# How an antibody Fv sits on a SleB cell wall hydrolase domain

The starting design is an antibody Fv that rests against several loops and a neighbouring strand of its target, a cell wall hydrolase SleB domain-containing protein.

Target sequence: MGQDRDVDVLARTLWGEARGEGAAGMVAVGWTIRNRAAKPSWWGRDIVSVCQAPYQFSCWNKSDPNYPYLSGAKQIPAGEYLRAREASLAVISGSQPDPTGGATHYYATTMAKPPAWAAQAKRTATIGRHVFFRDVP

Starting design: VH: QVQLQQSGPGLVKPSQTLSLTCTVAGGSISSRDYYWSWIRQPAGKGLEWIGRIYYDGKTYYNPSLKSRVTISVDTSKNQFSLRLSSVTAEDTAVYYCARDGYGPFDGPFYSDVWGKGTTVTVSS VL: AIRMTQSPSSLSASVGDRVTITCQASQDINMNLNWYQQKPGKAPKLLIYVANKLHTGVPSRFSGSGFGTDFTFTISSLQPEDIATYYCQQIYGHSSTFGQGTKLEIK

All structures and outcomes here come from computational prediction, not measurement, so real binding may differ. Antibody residues are tagged HC (heavy chain) or LC (light chain) and numbered sequentially along each chain; untagged residues belong to the target.

The light chain covers the target loop from Pro40 to Arg45. LC Asp28 forms a salt bridge with Arg45, while LC Asn30, LC Asn32 and LC Val50 gather around Trp42, joined by HC Pro108. LC Tyr92 and LC His94 meet a second loop at Pro54 and Tyr55, and HC Phe105 reaches the strand carrying His105 and Tyr106. Each variant is built on, and compared with, the best design so far, called the working design.

## The strand, Arg45 and the Tyr55 loop

The first variant combines HC Phe105Asp with LC Tyr92Asn. The phenylalanine lies against Arg36, Gln56, His105 and Tyr106, with a backbone hydrogen bond to Gln56, and the tyrosine rests on Pro54. Predicted affinity is lower, and no reliable bound arrangement emerges. Trading aromatic rings for small polar groups probably sacrifices packing, though neither substitution can be singled out.

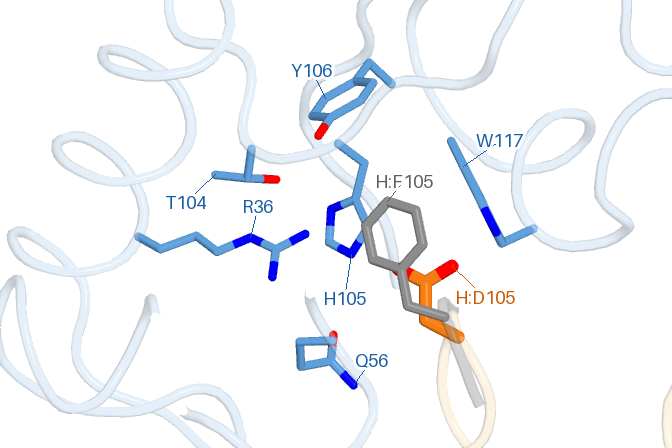
HC Phe105Asp, with the old side chain in gray, the new one in orange, and target residues including Arg36, Gln56, His105 and Tyr106 in blue. In every panel, a dashed line is a polar contact in that particular model; the description keeps to bonds found in a majority of the models.

LC Asp28Tyr puts an aromatic ring in place of the carboxylate that pairs with Arg45. This variant ranks far worse. Its position on the target is uncertain, but a neutral tyrosine cannot form the salt bridge, which is the likely cost.

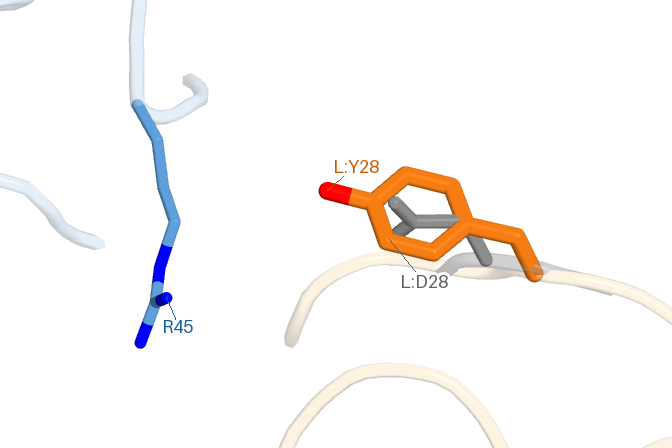
LC Asp28Tyr beside target Arg45.

In CDR-L3, LC His94Tyr replaces a histidine that leans against Tyr55. The substitution is predicted to improve binding and joins the working design. The tyrosine keeps the Tyr55 contact, extends to Pro54 and hydrogen bonds to Asn61. Its longer reach across this loop seems to outweigh losses elsewhere: HC Arg32 no longer rests on Lys113, and HC Phe105 gives up its Arg36 contact and its hydrogen bond to Gln56.

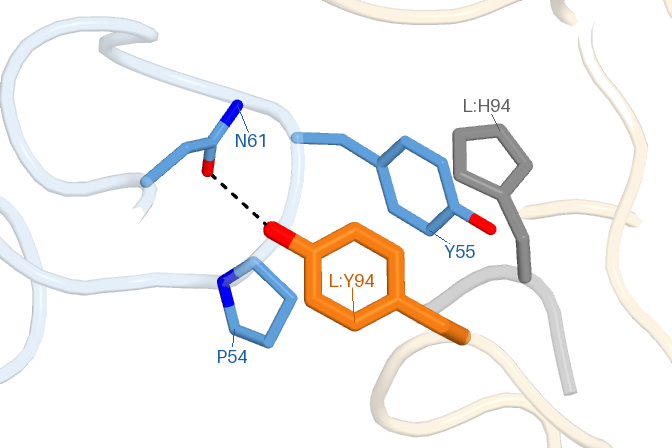
LC His94Tyr with target Pro54, Tyr55 and Asn61.

LC Asp28Gln exchanges the acidic partner of Arg45 for a longer, neutral amide. Predicted affinity is much lower. The glutamine only grazes Arg45, and LC Tyr94 slips off Pro54; contacts gained by HC Phe105 and LC Asn30 do not compensate. Together with the tyrosine result, this suggests that the position needs a negative charge and that polarity alone is insufficient.

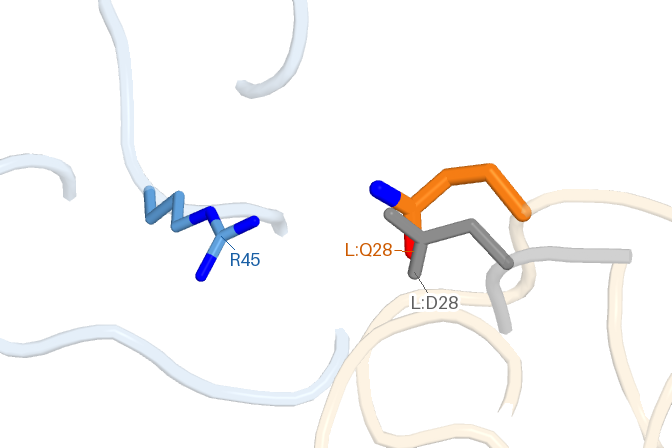
LC Asp28Gln beside target Arg45.

## Around Trp42

The next variant pairs HC Pro108Leu with LC Lys53Asp. The proline sits against Trp42, and the lysine hydrogen bonds to the backbone of Pro137. The pair is predicted to impair binding severely, leaving no dependable picture of the complex. Leucine may reshape CDR-H3, and aspartate cannot donate the lysine's hydrogen bond, but their effects are not separable here.

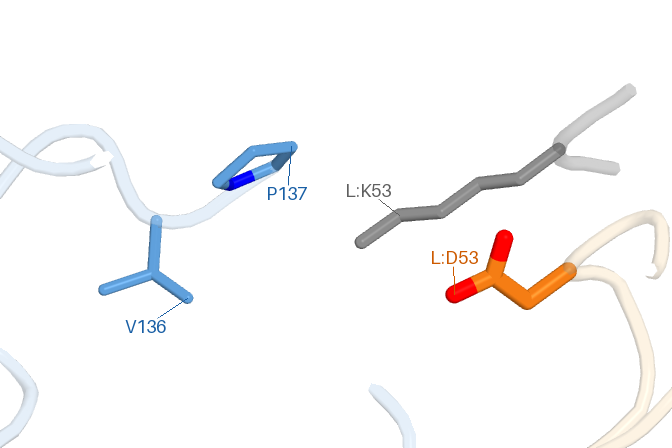
LC Lys53Asp near target Val136 and Pro137.

LC Met31Ile swaps one hydrophobic side chain for another where CDR-L1 touches Ser41. It ranks far worse, and the antibody cannot be placed with confidence, so no contacts explain the drop. One possibility is that isoleucine, which branches right beside the backbone, fits this loop less easily than flexible methionine.

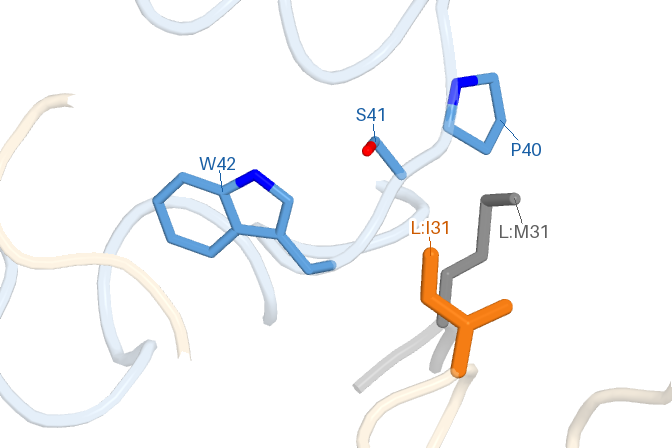
LC Met31Ile with target Pro40, Ser41 and Trp42.

HC Pro108Tyr offers Trp42 an aromatic neighbour in place of the proline ring. Predicted affinity is far lower, with no well-defined binding mode. Because this substitution comes alone, it points to the position itself. Proline is compact and restricts the backbone, so tyrosine may both crowd the site and loosen the loop.

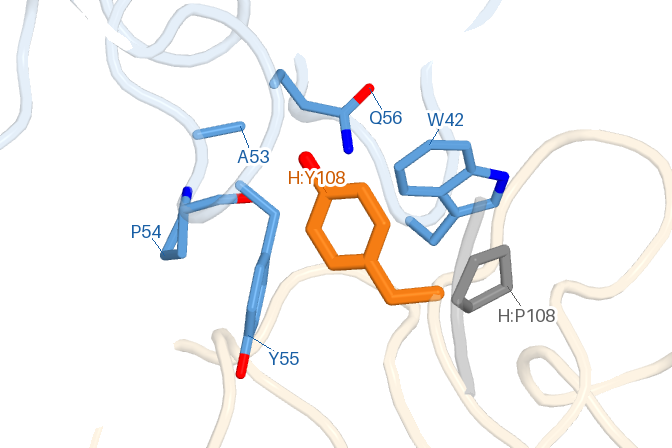
HC Pro108Tyr laid onto the working design's pose, with target Trp42 and Ala53 through Gln56.

HC Pro108Val and HC Phe109Thr change adjacent CDR-H3 residues, which contact Trp42 and Tyr55 respectively. Together they rank much worse, and the modelled complex is too uncertain to read. Valine is close to proline in size but lacks its backbone ring, while threonine offers far less surface than phenylalanine. Either difference could contribute.

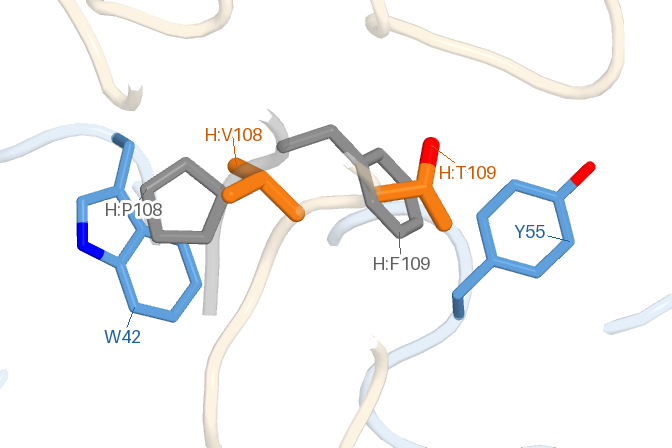
HC Pro108Val and HC Phe109Thr with target Trp42 and Tyr55.

LC Asn32Ile alters a residue that both lies against Trp42 and hydrogen bonds to its backbone. The change is predicted to impair binding. Isoleucine still touches the tryptophan but cannot make the hydrogen bond, a plausible reason for the decline. The interface also shifts: HC Pro108 leaves Trp42 and HC Phe109 leaves Tyr55, although HC Tyr35 and HC Arg52 pick up Tyr55.

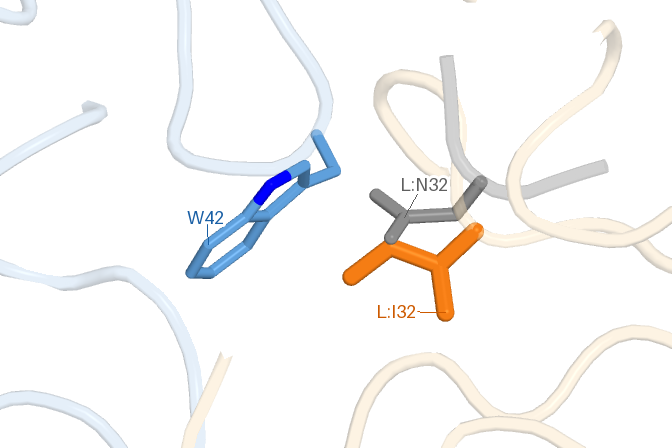
LC Asn32Ile beside target Trp42.

Another variant combines HC Tyr102Trp with LC Met31Ile. The tyrosine only brushes Trp117, and the methionine contacts Ser41. Here predicted affinity is much lower. The new tryptophan finds no lasting partner, while the isoleucine touches Ser41 and Trp42. Nearby, LC Asn30 loses Trp42 and LC Phe67 loses Pro40, consistent with isoleucine unsettling its neighbours. Since LC Met31Ile causes a large drop alone, the tryptophan's share is unclear.

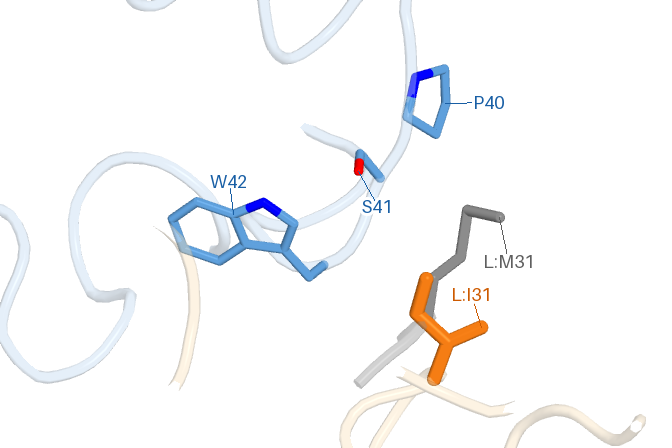
LC Met31Ile in the paired variant, with target Pro40, Ser41 and Trp42.

HC Pro108Met places a flexible, unbranched side chain where proline meets Trp42. The variant ranks far below the working design and has no trustworthy placement on the target. Even an adaptable hydrophobic residue does not stand in for proline, which suggests that backbone shape matters here.

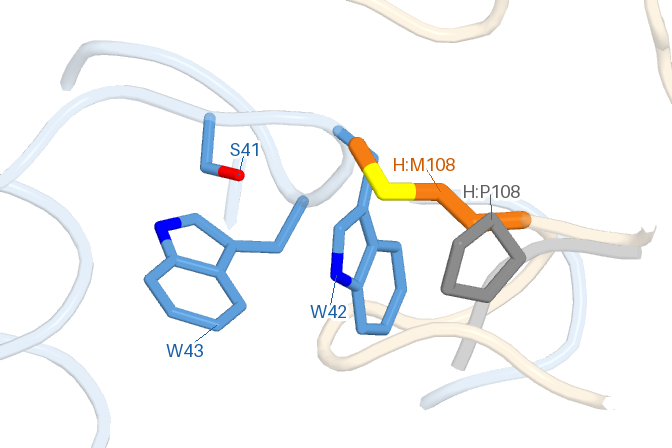
HC Pro108Met laid onto the working design's pose, with target Ser41, Trp42 and Trp43.

## The heavy chain beside Tyr55

HC Tyr60Leu, at a CDR-H2 residue resting on Tyr55, comes together with HC Pro108Leu at the Trp42 contact. The combination is predicted to impair binding greatly, and its contacts cannot be assigned reliably. Every variant lacking the proline fares similarly, so this says little about HC Tyr60 itself.

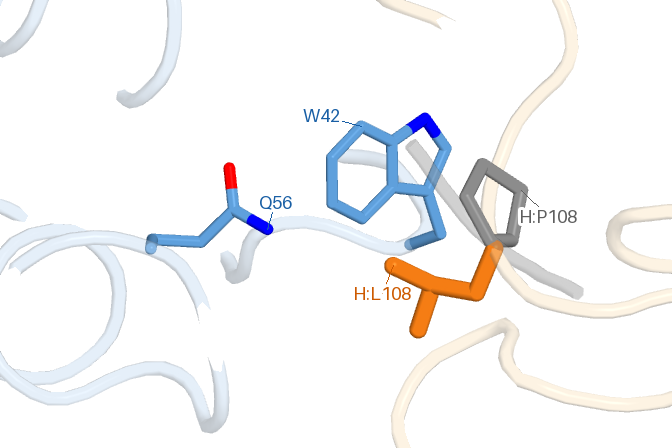
HC Pro108Leu laid onto the working design's pose, with target Trp42 and Gln56.

HC Phe109Leu turns an aromatic neighbour of Tyr55 into a smaller aliphatic one. Predicted affinity is lower. Leucine makes no consistent contact with the target, and LC Tyr94 loses touch with Pro54. The ring's reach and flat face probably matter more than hydrophobicity alone.

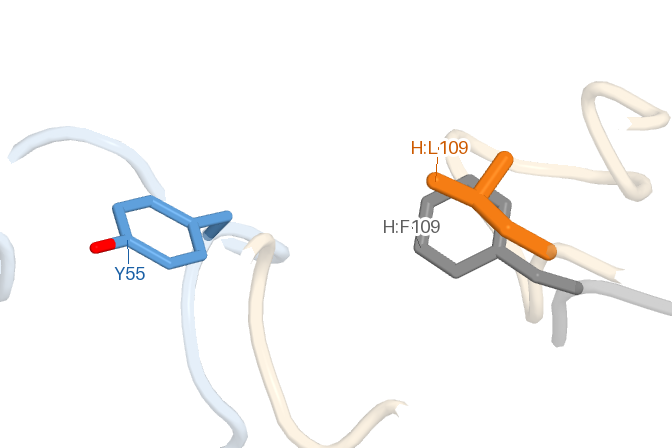
HC Phe109Leu beside target Tyr55.

## CDR-L1 along the Ser41 loop

LC Asn30Phe and LC Met31Asn reverse the order of polar and hydrophobic residues at adjacent positions. In the working design, LC Asn30 touches Trp42 and LC Met31 touches Ser41. Predicted affinity is much higher, and both substitutions are carried forward.

LC Phe30 spreads over Gly44, Arg45 and Ser49, while LC Asn31 contacts Ser41 and Trp42 and hydrogen bonds to the Trp42 backbone. Further away, HC Tyr35 and HC Arg52 engage Tyr55 and HC Phe105 reaches Phe57, though LC Tyr94 loses its hydrogen bond to Asn61. The asparagine may secure Trp42 while the ring covers additional surface, but neither is tested alone, so the credit belongs to the pair.

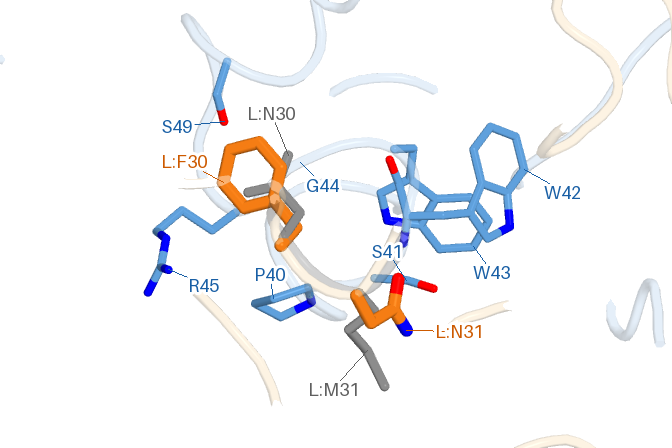
LC Asn30Phe and LC Met31Asn with target Pro40 through Arg45 and Ser49.

## CDR-H3 and CDR-L3 near Tyr55

HC Phe105Asn replaces a ring that now lies among Arg36, Phe57, His105 and Tyr106, at a residue whose backbone hydrogen bonds to Arg36. Predicted affinity is essentially unchanged, and the working design keeps phenylalanine. The asparagine touches Gln56, hydrogen bonds to the backbones of Gln56 and Phe57, and pairs its own backbone with that of Tyr55. These polar contacts apparently offset the lost packing. The earlier drop with aspartate here may therefore reflect its charge or the accompanying LC Tyr92Asn more than the loss of this ring.

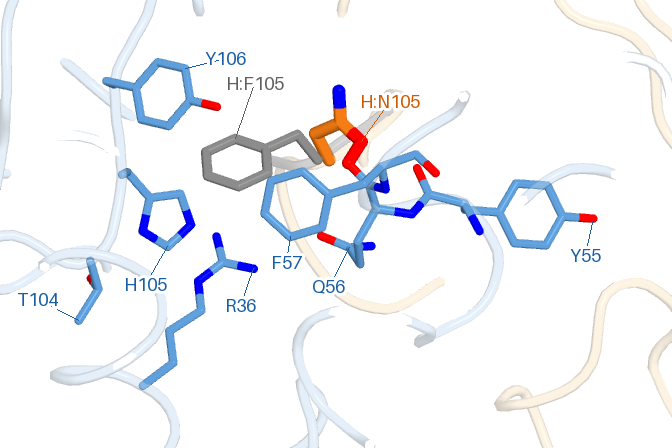
HC Phe105Asn among target residues including Arg36, Tyr55, Gln56, Phe57 and His105.

LC Ser96Trp introduces a large ring at a CDR-L3 position with no persistent target contact. The variant ranks far worse. The tryptophan only skims Tyr55, while HC Tyr35 loses its contact with that residue and LC Tyr94 loses its backbone hydrogen bond to it, despite regaining a hydrogen bond to Asn61. The added bulk probably disturbs the residues already arranged around Tyr55.

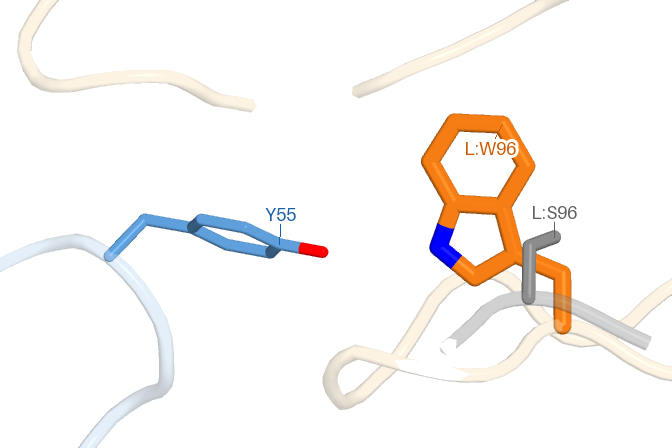
LC Ser96Trp beside target Tyr55.

## The whole interface

The best design overall carries LC Asn30Phe, LC Met31Asn and LC His94Tyr, with the heavy chain unchanged. It ranks far better than the starting design, and its interface is predicted with confidence.

Final design: VH: QVQLQQSGPGLVKPSQTLSLTCTVAGGSISSRDYYWSWIRQPAGKGLEWIGRIYYDGKTYYNPSLKSRVTISVDTSKNQFSLRLSSVTAEDTAVYYCARDGYGPFDGPFYSDVWGKGTTVTVSS VL: AIRMTQSPSSLSASVGDRVTITCQASQDIFNNLNWYQQKPGKAPKLLIYVANKLHTGVPSRFSGSGFGTDFTFTISSLQPEDIATYYCQQIYGYSSTFGQGTKLEIK

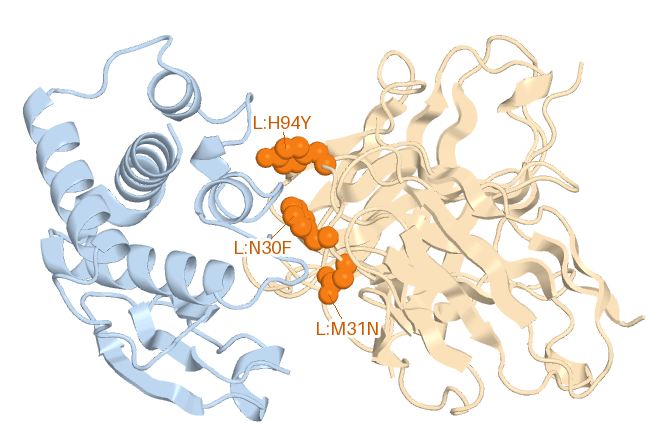
The final complex, with the target in pale blue, the antibody in pale orange and the side chains that differ from the start as orange spheres.

The predictions favor a binder that holds both the Trp42 loop and the Tyr55 loop. On the first, they favor a negative charge at LC 28 for Arg45, an asparagine at LC 32 for the Trp42 backbone, and the pairing of phenylalanine at LC 30 with asparagine at LC 31. At HC 108, also against Trp42, proline is preferred to every replacement tried.

Around Tyr55, the predictions favor aromatic rings, with tyrosine at LC 94 and phenylalanine at HC 109, alongside a small residue at LC 96. HC 105 is more permissive, accepting either aromatic packing or a neutral amide that bonds to the target's backbone.

The changes to avoid, by the same predictions, are neutralizing LC 28, replacing HC Pro108, putting isoleucine at LC 31 or LC 32, shrinking HC Phe109 and adding a bulky ring at LC 96.